Scientist: The target is the addiction module antidote protein HigA: MSKRTEPIHPGEHLAEFLEEYGISQYRLAKDISVSARRINEIVRGQRAVTADTALRLGCYFDMSAQFWMNLQASYDLARAMQTPGWKRKSIRRRRDAGSPGDGPRSVVMT

The starting binder is a nanobody: EVQLVESGGGVVQPGGSLRLSCAASGFTVGKSTVYWYRQAAGIERELIARIVGKDDTEYVDSVKGRFTISRDNSENTMYLQMNSLRAEDTGLYYCAKLDKNPQAFVSTLIWGQGTLVTVSS

Computed backbone of the complex, before any changes:
Amino acid sequence: MSKRTEPIHPGEHLAEFLEEYGISQYRLAKDISVSARRINEIVRGQRAVTADTALRLGCYFDMSAQFWMNLQASYDLARAMQTPGWKRKSIRRRRDAGSPGDGPRSVVMT
Amino acid sequence: EVQLVESGGGVVQPGGSLRLSCAASGFTVGKSTVYWYRQAAGIERELIARIVGKDDTEYVDSVKGRFTISRDNSENTMYLQMNSLRAEDTGLYYCAKLDKNPQAFVSTLIWGQGTLVTVSS
């Protein structure tokens, strides 16, 4: 049984804005001058919100572009922490790096 | 102001069915991204189903084919139909909605209080 909380892609927020305002993905893409594929992939969680897209969405929805960038950064971090093997990388803590010849140590999750 | 109130939990035998309801106030269910989560004792809450956008439903593998998420916009209520229940489905079931806080650094959810489902013979 899975024990992880699935991270929320910024596209889930975008889908809610679209539904709330009654705006199609096609209309949004047209109105902010991007491809419909970009919008579809973001809504489906397959494409990151870039700074360019965040600025366009911020302008369109009259909100901070920083909102979109914060959500993307949090999503990226959460996904990376759930990726198998990230904890197994050879990462030394700064305080332990002064002992050459020691093997890699596990990174403690906070 | 935003509130979610779950109901419909109870005790049921394996193989049985339950329908959970989530009455919403302070927002429109039909225009929101909405979720069902569950939490077994000693385990983190897990997403089990969601509706994204207009009608894009998604389920975790452990409930596919057995659970159905839906909503009734005229009653501002979301539902989880649970069929073919198993002992491992026992837990607290929460409905949730996406929090649109414009000052958010992370995506957060607004939660209901939970309704208990117990599957035992």
């Amino acid at each position: 049984m899975s024990k992880r909380t699935e991270p929320i892609h910024p596209g889930e927020h975008l889908a809610e804005f679209l539904e709330e305002y009654g705006i199609s993905q096609y209309r949004l893409a047209k109105d902010i001058s991007v491809s419909a594929r970009r919008i579809n992939e973001i809504v489906r969680g397959q494409r990151a919100v870039t700074a360019d897209t965040a600025l366009r969405l911020g302008c369109y929805f009259d909100m901070s572009a920083q909102f979109w960038m914060n959500l993307q950064a949090s999503y990226d971090l959460a996904r990376a922490m759930q990726t198998p093997g990230w904890k197994r990388k050879s990462i030394r803590r700064r305080r332990d790096a002064g002992s050459p010849g020691d093997g890699p140590r596990s990174v403690v999750m906070t | 102001e935003v509130q979610l109130v779950e109901s419909g939990g109870g005790v049921v035998q394996p193989g049985g069915s339950l329908r959970l309801s989530c009455a919403a106030s302070g927002f429109t269910v039909g225009k929101s991204t909405v979720y069902w989560y569950r939490q077994a004792a000693g385990i983190e809450r897990e997403l089990i189903a969601r509706i994204v956008g207009k009608d894009d439903t998604e389920y975790v593998d452990s409930v596919k084919g057995r659970f159905t998420i839906s909503r009734d916009n005229s009653e501002n209520t979301m539902y989880l139909q649970m069929n073919s229940l198993r002992a491992e489905d026992t837990g607290l079931y929460y409905c949730a909605k996406l929090d649109k806080n414009p000052q958010a650094f992370v995506s957060t959810l607004i939660w209901g209080q939970g309704t208990l489902v117990t599957v035992s013979s």

What is the site like?

Colleague: One target helix carries acidic Glu12, Glu16, Glu19 and Glu20 alongside His13 and Phe17. Ile8, Arg44, Phe67 and Asn70 also line the site. Numbering is sequential along each chain, with no antibody scheme. Every structure and outcome here is computed rather than measured.

Scientist: I'll name binder residues being changed, then the target residues they touch. The start has no reliable pose, so no contacts to go on. Is isoleucine in place of Val52 with lysine in place of Glu58, both in CDR2, better, worse or a tie?

Colleague: Better, by prediction, so this becomes the parent sequence. Ile52 rests against target Glu12, and Lys58 hydrogen-bonds to target Arg44's backbone. The charge reversal may suit this acidic site, though neither change is isolated.

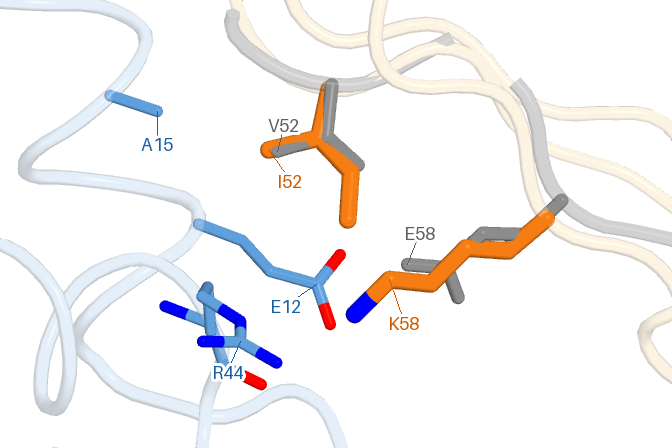
Isoleucine in place of Val52 and lysine in place of Glu58, old side chains gray and new orange, with target Glu12, Ala15 and Arg44 in blue. Dashes in these pictures mark polar contacts in a single prediction; the discussion ignores those that don't recur across predictions.

Scientist: Arg50 forms salt bridges with Glu6 and Glu12, Ile52 meets Glu12, and CDR3's Pro102 grazes Phe67. How would the binder fare with threonine, leucine and glutamate in their respective places?

Colleague: Likely far worse than the parent sequence, with no dependable pose. Losing the salt bridges while adding negative charge is a plausible cause.

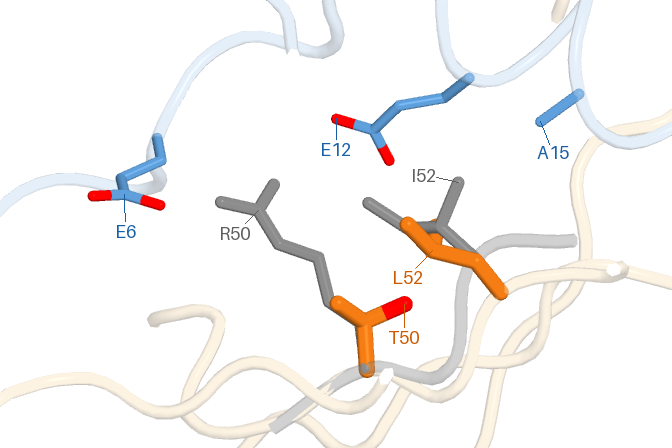
Leucine in place of Ile52 and threonine in place of Arg50, overlaid on the earlier pose, with target Glu6 and Glu12.

Scientist: CDR1's Thr33 hydrogen-bonds with Glu12 and Glu16, Ile52 meets Glu12, and CDR3's Leu98 lies against Ile8 and His13. Does affinity rise or fall with asparagine in place of both Thr33 and Leu98, and histidine in place of Ile52?

Colleague: Predicted affinity falls sharply, and no convincing pose emerges. Polar replacements may spoil the close packing of the aliphatic side chains.

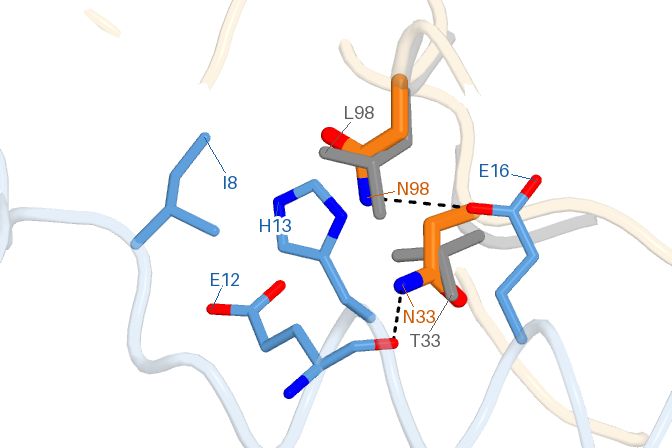
Asparagine in place of Leu98 and Thr33, with target Ile8, Glu12, His13 and Glu16.

Scientist: Lys31 contacts Glu19 and Glu20, Gly53 skims Ala15 and Glu19, and Val106 meets Ser74. Should we expect improvement from tyrosine in place of both Lys31 and Gly53, and serine in place of Val106?

Colleague: No, expect a steep decline and an uncertain pose. A positive charge leaves the glutamates, and a ring may not fit where glycine sits.

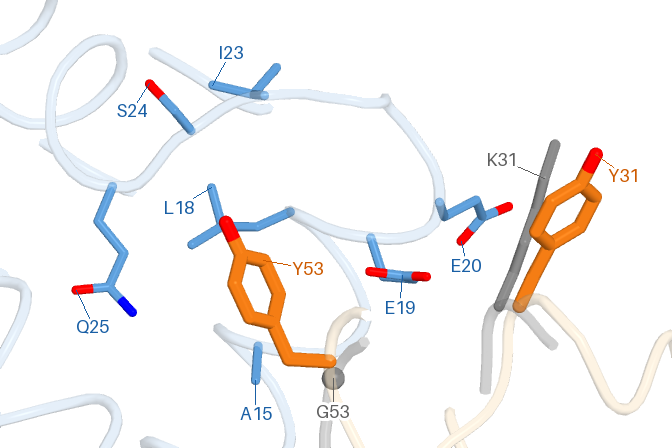
Tyrosine in place of Gly53 and Lys31, with target Ala15, Glu19 and Glu20.

Scientist: CDR3's Lys100 leans on Glu16 and pairs with Glu20, on the helix that Lys31 and Thr33 also touch. Is binding better or worse with asparagine in place of Lys31, lysine in place of Thr33 and tyrosine in place of Lys100?

Colleague: Far worse in the model, which cannot settle the pose. The salt bridge is removed, and lysine may be too long for threonine's spot.

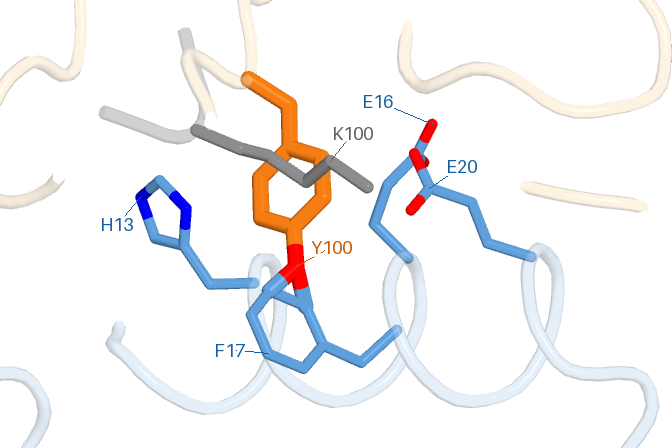
Tyrosine in place of Lys100, with target His13, Glu16, Phe17 and Glu20.

Scientist: How is the interaction altered by serine in place of Gly53, which skims Ala15 and Glu19, and glycine in place of Lys54, which contacts Glu19?

Colleague: It is predicted to be greatly diminished, with no reliable placement. Moving the glycine may distort the CDR2 turn, and another lysine facing an acid disappears.

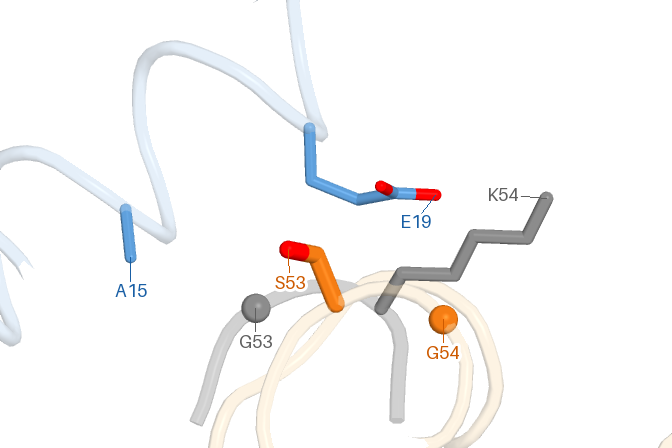
Serine in place of Gly53 and glycine in place of Lys54, with target Ala15 and Glu19.

Scientist: Take alanine in place of Ser32, which brushes Glu16, and leucine in place of Ile52, against Glu12. Better, worse or a tie?

Colleague: Worse, as computed, and the pose becomes doubtful. Both trials with Leu52 decline, hinting that isoleucine's branching matters, but neither tests it alone.

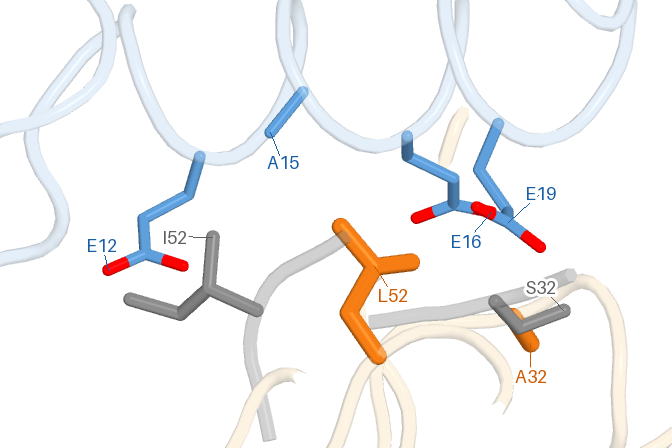
Leucine in place of Ile52 and alanine in place of Ser32, with target Glu12 and Glu16.

Scientist: Asp56 has no consistent partner, Pro102 grazes Phe67, and Ser107 touches Ile8 and hydrogen-bonds to His13. How would the binder fare with isoleucine, phenylalanine and alanine in their respective places?

Colleague: Likely better, and all three carry forward. Ile56 lies against target Arg44, while Phe102 nestles among target Phe17, Met63 and Phe67. Ala107 keeps the Ile8 contact without the hydrogen bond, and Lys100 slips off Glu16. Added nonpolar burial probably outweighs those losses.

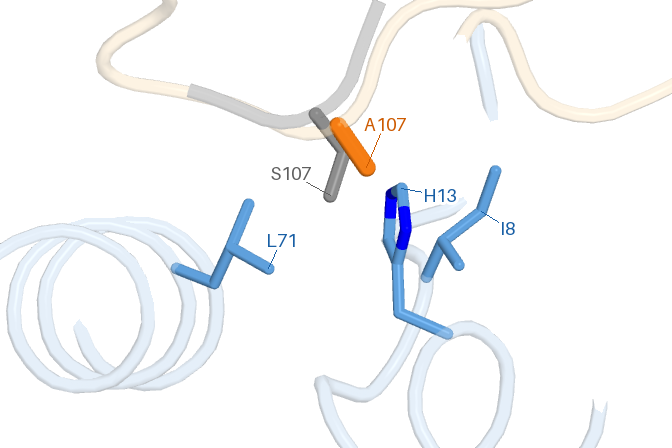
Alanine in place of Ser107, with target Ile8, His13 and Leu71.

Scientist: Ser32, Asn101 and Ala104 only brush Glu16, Phe67 and Asn70, respectively. With glutamate, methionine and serine in their places, is affinity gained or lost?

Colleague: A large loss is predicted, leaving no trustworthy pose. Such light contacts explain little, though Glu32 might repel target Glu16.

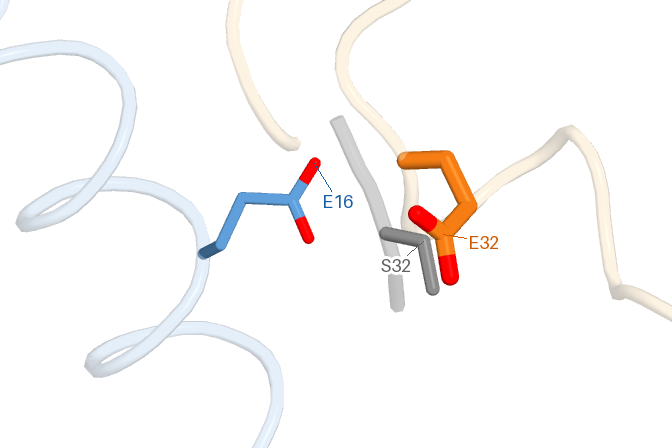
Glutamate in place of Ser32, with target Glu16.

Scientist: Ile52 meets Glu12, while Phe105 rests on Asn70 and hydrogen-bonds through its backbone to Ser74. Should tyrosine in place of Ile52 and threonine in place of Phe105 improve things?

Colleague: No, expect a decline. Tyr52 adds contacts with target Ala15 and Val43, including a hydrogen bond to Val43's backbone. Lys54 gains a salt bridge to Glu19, and Lys100 regains Glu16. But Thr105 hardly reaches Asn70 or Ser74, so losing that ring may outweigh the gains.

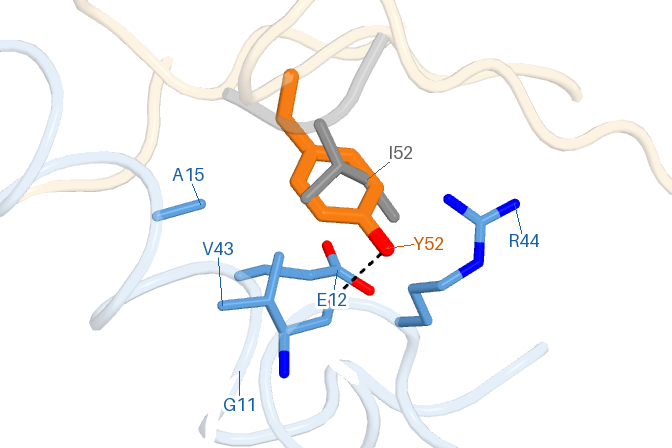
Tyrosine in place of Ile52, with target Glu12, Ala15 and Val43.

Scientist: Gly53 skims Ala15 and Glu19, Ile56 meets Arg44, and Leu98 contacts Ile8, Glu12 and His13. Would alanine, valine and proline in their respective places bind better or worse?

Colleague: Much worse, by prediction, with the pose unresolved. Proline may disrupt the base of CDR3. Every trial replacing Gly53 so far also fares badly, though always alongside other changes.

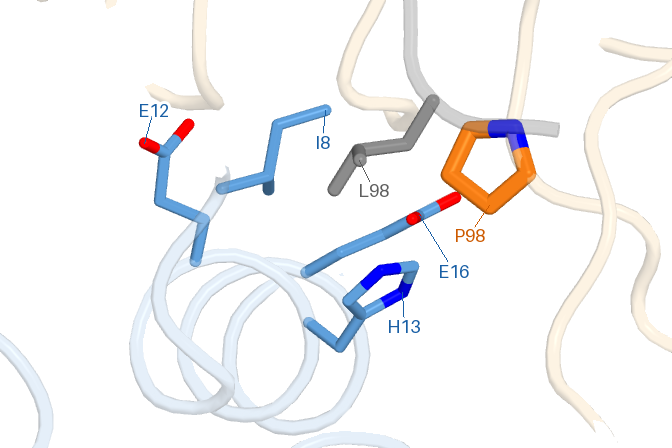
Proline in place of Leu98, with target Ile8, Glu12, His13 and Glu16.

Scientist: Lys100 pairs with Glu20, Ala104 grazes Asn70, and Thr108 has no stable contact. How do arginine, leucine and glycine in their respective places alter the interaction?

Colleague: The modelled interaction is enhanced, giving a new parent sequence. Arg100 forms salt bridges with target Glu16 and Glu20, hydrogen-bonds to His13, and lies against His13, Phe17 and Phe67. Leu104 still only grazes Asn70, and Gly108 has no partner. Phe105 shifts its packing from Asn70 to target Ser64, Gln66 and Phe67, while Val106 and Ala107 release Ser74 and Ile8. Arginine's flat, charged tip plausibly suits this mix of acids and rings, though the other changes may help reshape the loop.

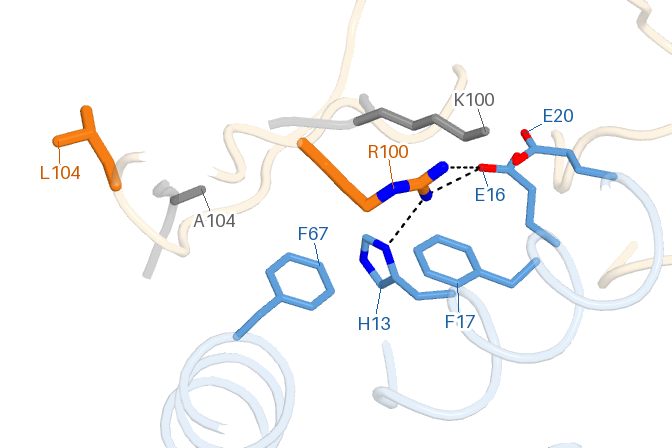
Arginine in place of Lys100 and leucine in place of Ala104, with target His13, Glu16, Phe17, Glu20 and Phe67.

Scientist: Take alanine in place of Leu104, beside Asn70, and tyrosine in place of Phe105, which covers Ser64, Gln66 and Phe67 and makes a backbone hydrogen bond to Asn70. Better, worse or a tie?

Colleague: Worse, as modelled. Ala104 has no lasting contact, and Tyr105 merely brushes Asn70. Leu98 loses target Ile8 and Arg100 loses His13, although Lys31 gains Glu20. That suggests a wider shift of CDR3.

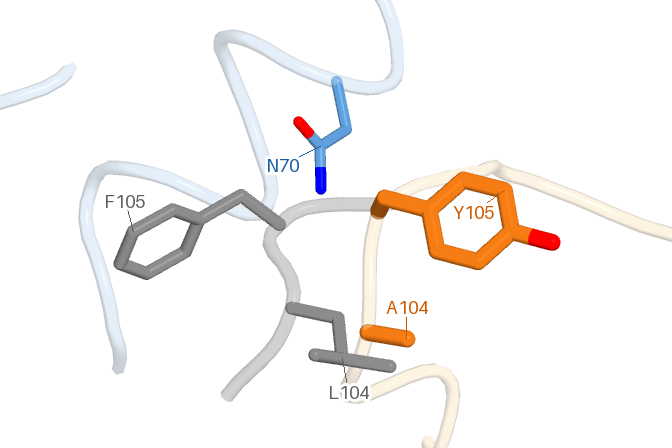
Tyrosine in place of Phe105 and alanine in place of Leu104, the old binder overlaid on the new pose, with target Asn70.

Scientist: How would the binder fare with tyrosine in place of Asp99, which lacks a regular partner, and threonine in place of Val106, which grazes Phe67?

Colleague: Likely better, and both join the parent sequence. Tyr99 just reaches target His13 and Thr106 grazes Phe67, so contacts don't explain it. Shedding a negative charge near an acidic surface might help.

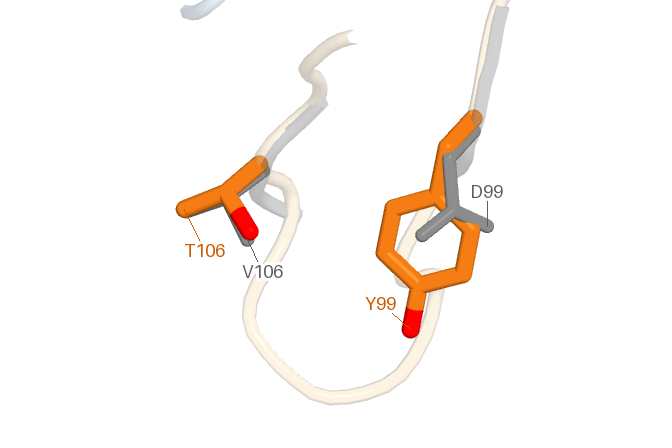
Threonine in place of Val106 and tyrosine in place of Asp99, with no target residue close enough to draw.

Scientist: Ile56 meets Arg44, and Arg100 engages Glu16, Glu20 and the nearby rings. Does affinity rise or fall with aspartate in place of Ile56 and proline in place of Arg100?

Colleague: It is expected to fall steeply, and no credible pose remains. Proline cannot make arginine's salt bridges, and aspartate probably gives up isoleucine's packing.

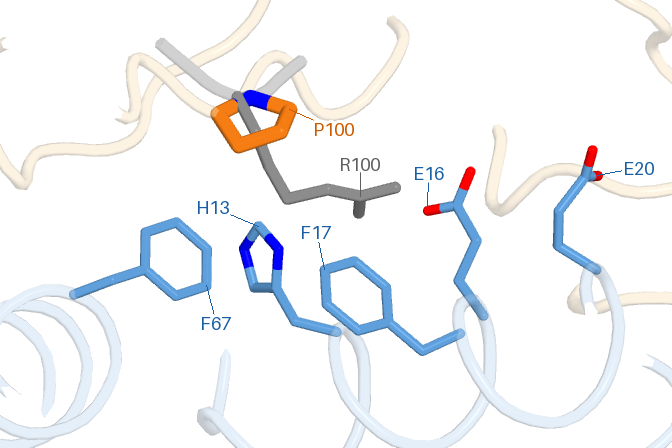
Proline in place of Arg100, with target His13, Glu16, Phe17, Glu20 and Phe67.

Scientist: Suppose proline in place of Arg100, among those same partners, comes with tyrosine in place of Phe105, on Ser64, Gln66 and Phe67. Should we expect improvement?

Colleague: No, expect a decline. Tyr105 preserves phenylalanine's contacts this time, but Pro100 retains only target Phe67, making the missing arginine the likelier cause.

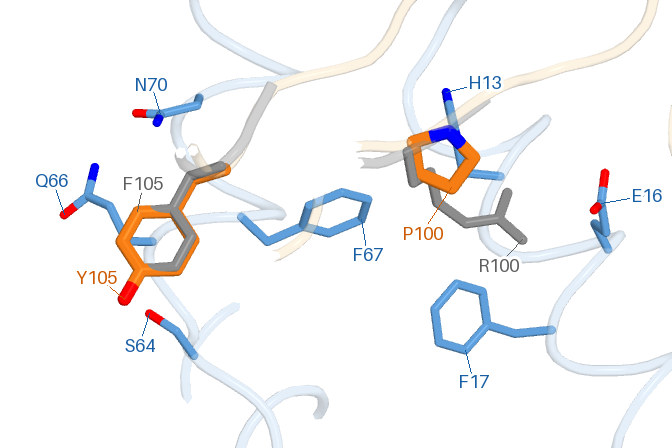
Tyrosine in place of Phe105 and proline in place of Arg100, with target His13, Glu16, Ser64, Gln66 and Phe67.

Scientist: Is binding better or worse with tryptophan in place of Lys58, which hydrogen-bonds to Arg44's backbone, and tyrosine in place of Arg100, amid the acids and rings?

Colleague: Far worse, the prediction says. Tyr100 keeps the ring contacts and His13 hydrogen bond and touches Glu16, but forms no salt bridges. Trp58 finds no steady partner, Ile56 leaves Arg44, Arg50 loses Glu6, and Thr33 trades its Glu12 hydrogen bond for one to Glu16. Aromatic bulk seems a poor substitute for these positive charges.

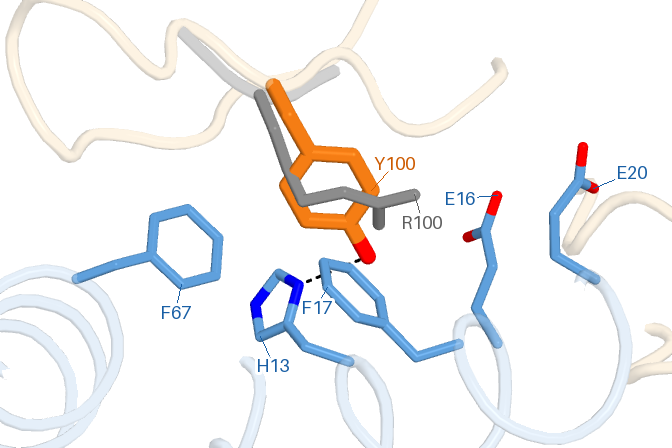
Tyrosine in place of Arg100, with target His13, Glu16, Phe17, Glu20 and Phe67.

Scientist: Which design comes out best overall?

Colleague: The one carrying Ile52, Ile56, Lys58, Tyr99, Arg100, Phe102, Leu104, Thr106, Ala107 and Gly108. It is predicted to be far better than the start, with a confidently modelled interface: EVQLVESGGGVVQPGGSLRLSCAASGFTVGKSTVYWYRQAAGIERELIARIIGKDITKYVDSVKGRFTISRDNSENTMYLQMNSLRAEDTGLYYCAKLYRNFQLFTAGLIWGQGTLVTVSS

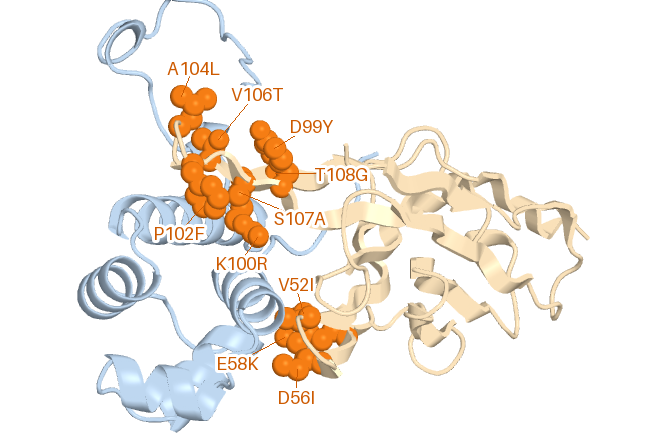
The final complex, target pale blue and binder pale orange, with side chains that differ from the start as orange spheres.

Scientist: So what does this target want from a binder?

Colleague: The predictions favor positive side chains facing its glutamates: binder Arg50, Lys97 and Arg100 form salt bridges, while Lys31 and Lys54 lie against target Glu19. Binder Thr33, Tyr35 and Lys58 supply hydrogen bonds. They also favor phenylalanines at 102 and 105 around target Phe67, leucine at 98 against Ile8 and His13, and isoleucines at 52 and 56 along Glu12 and Arg44.

Because the changes come in groups, each preference is an inference. Still, the predictions argue against stripping those positive charges, adding acids near the glutamates, replacing Gly53, or putting proline at 98 or 100.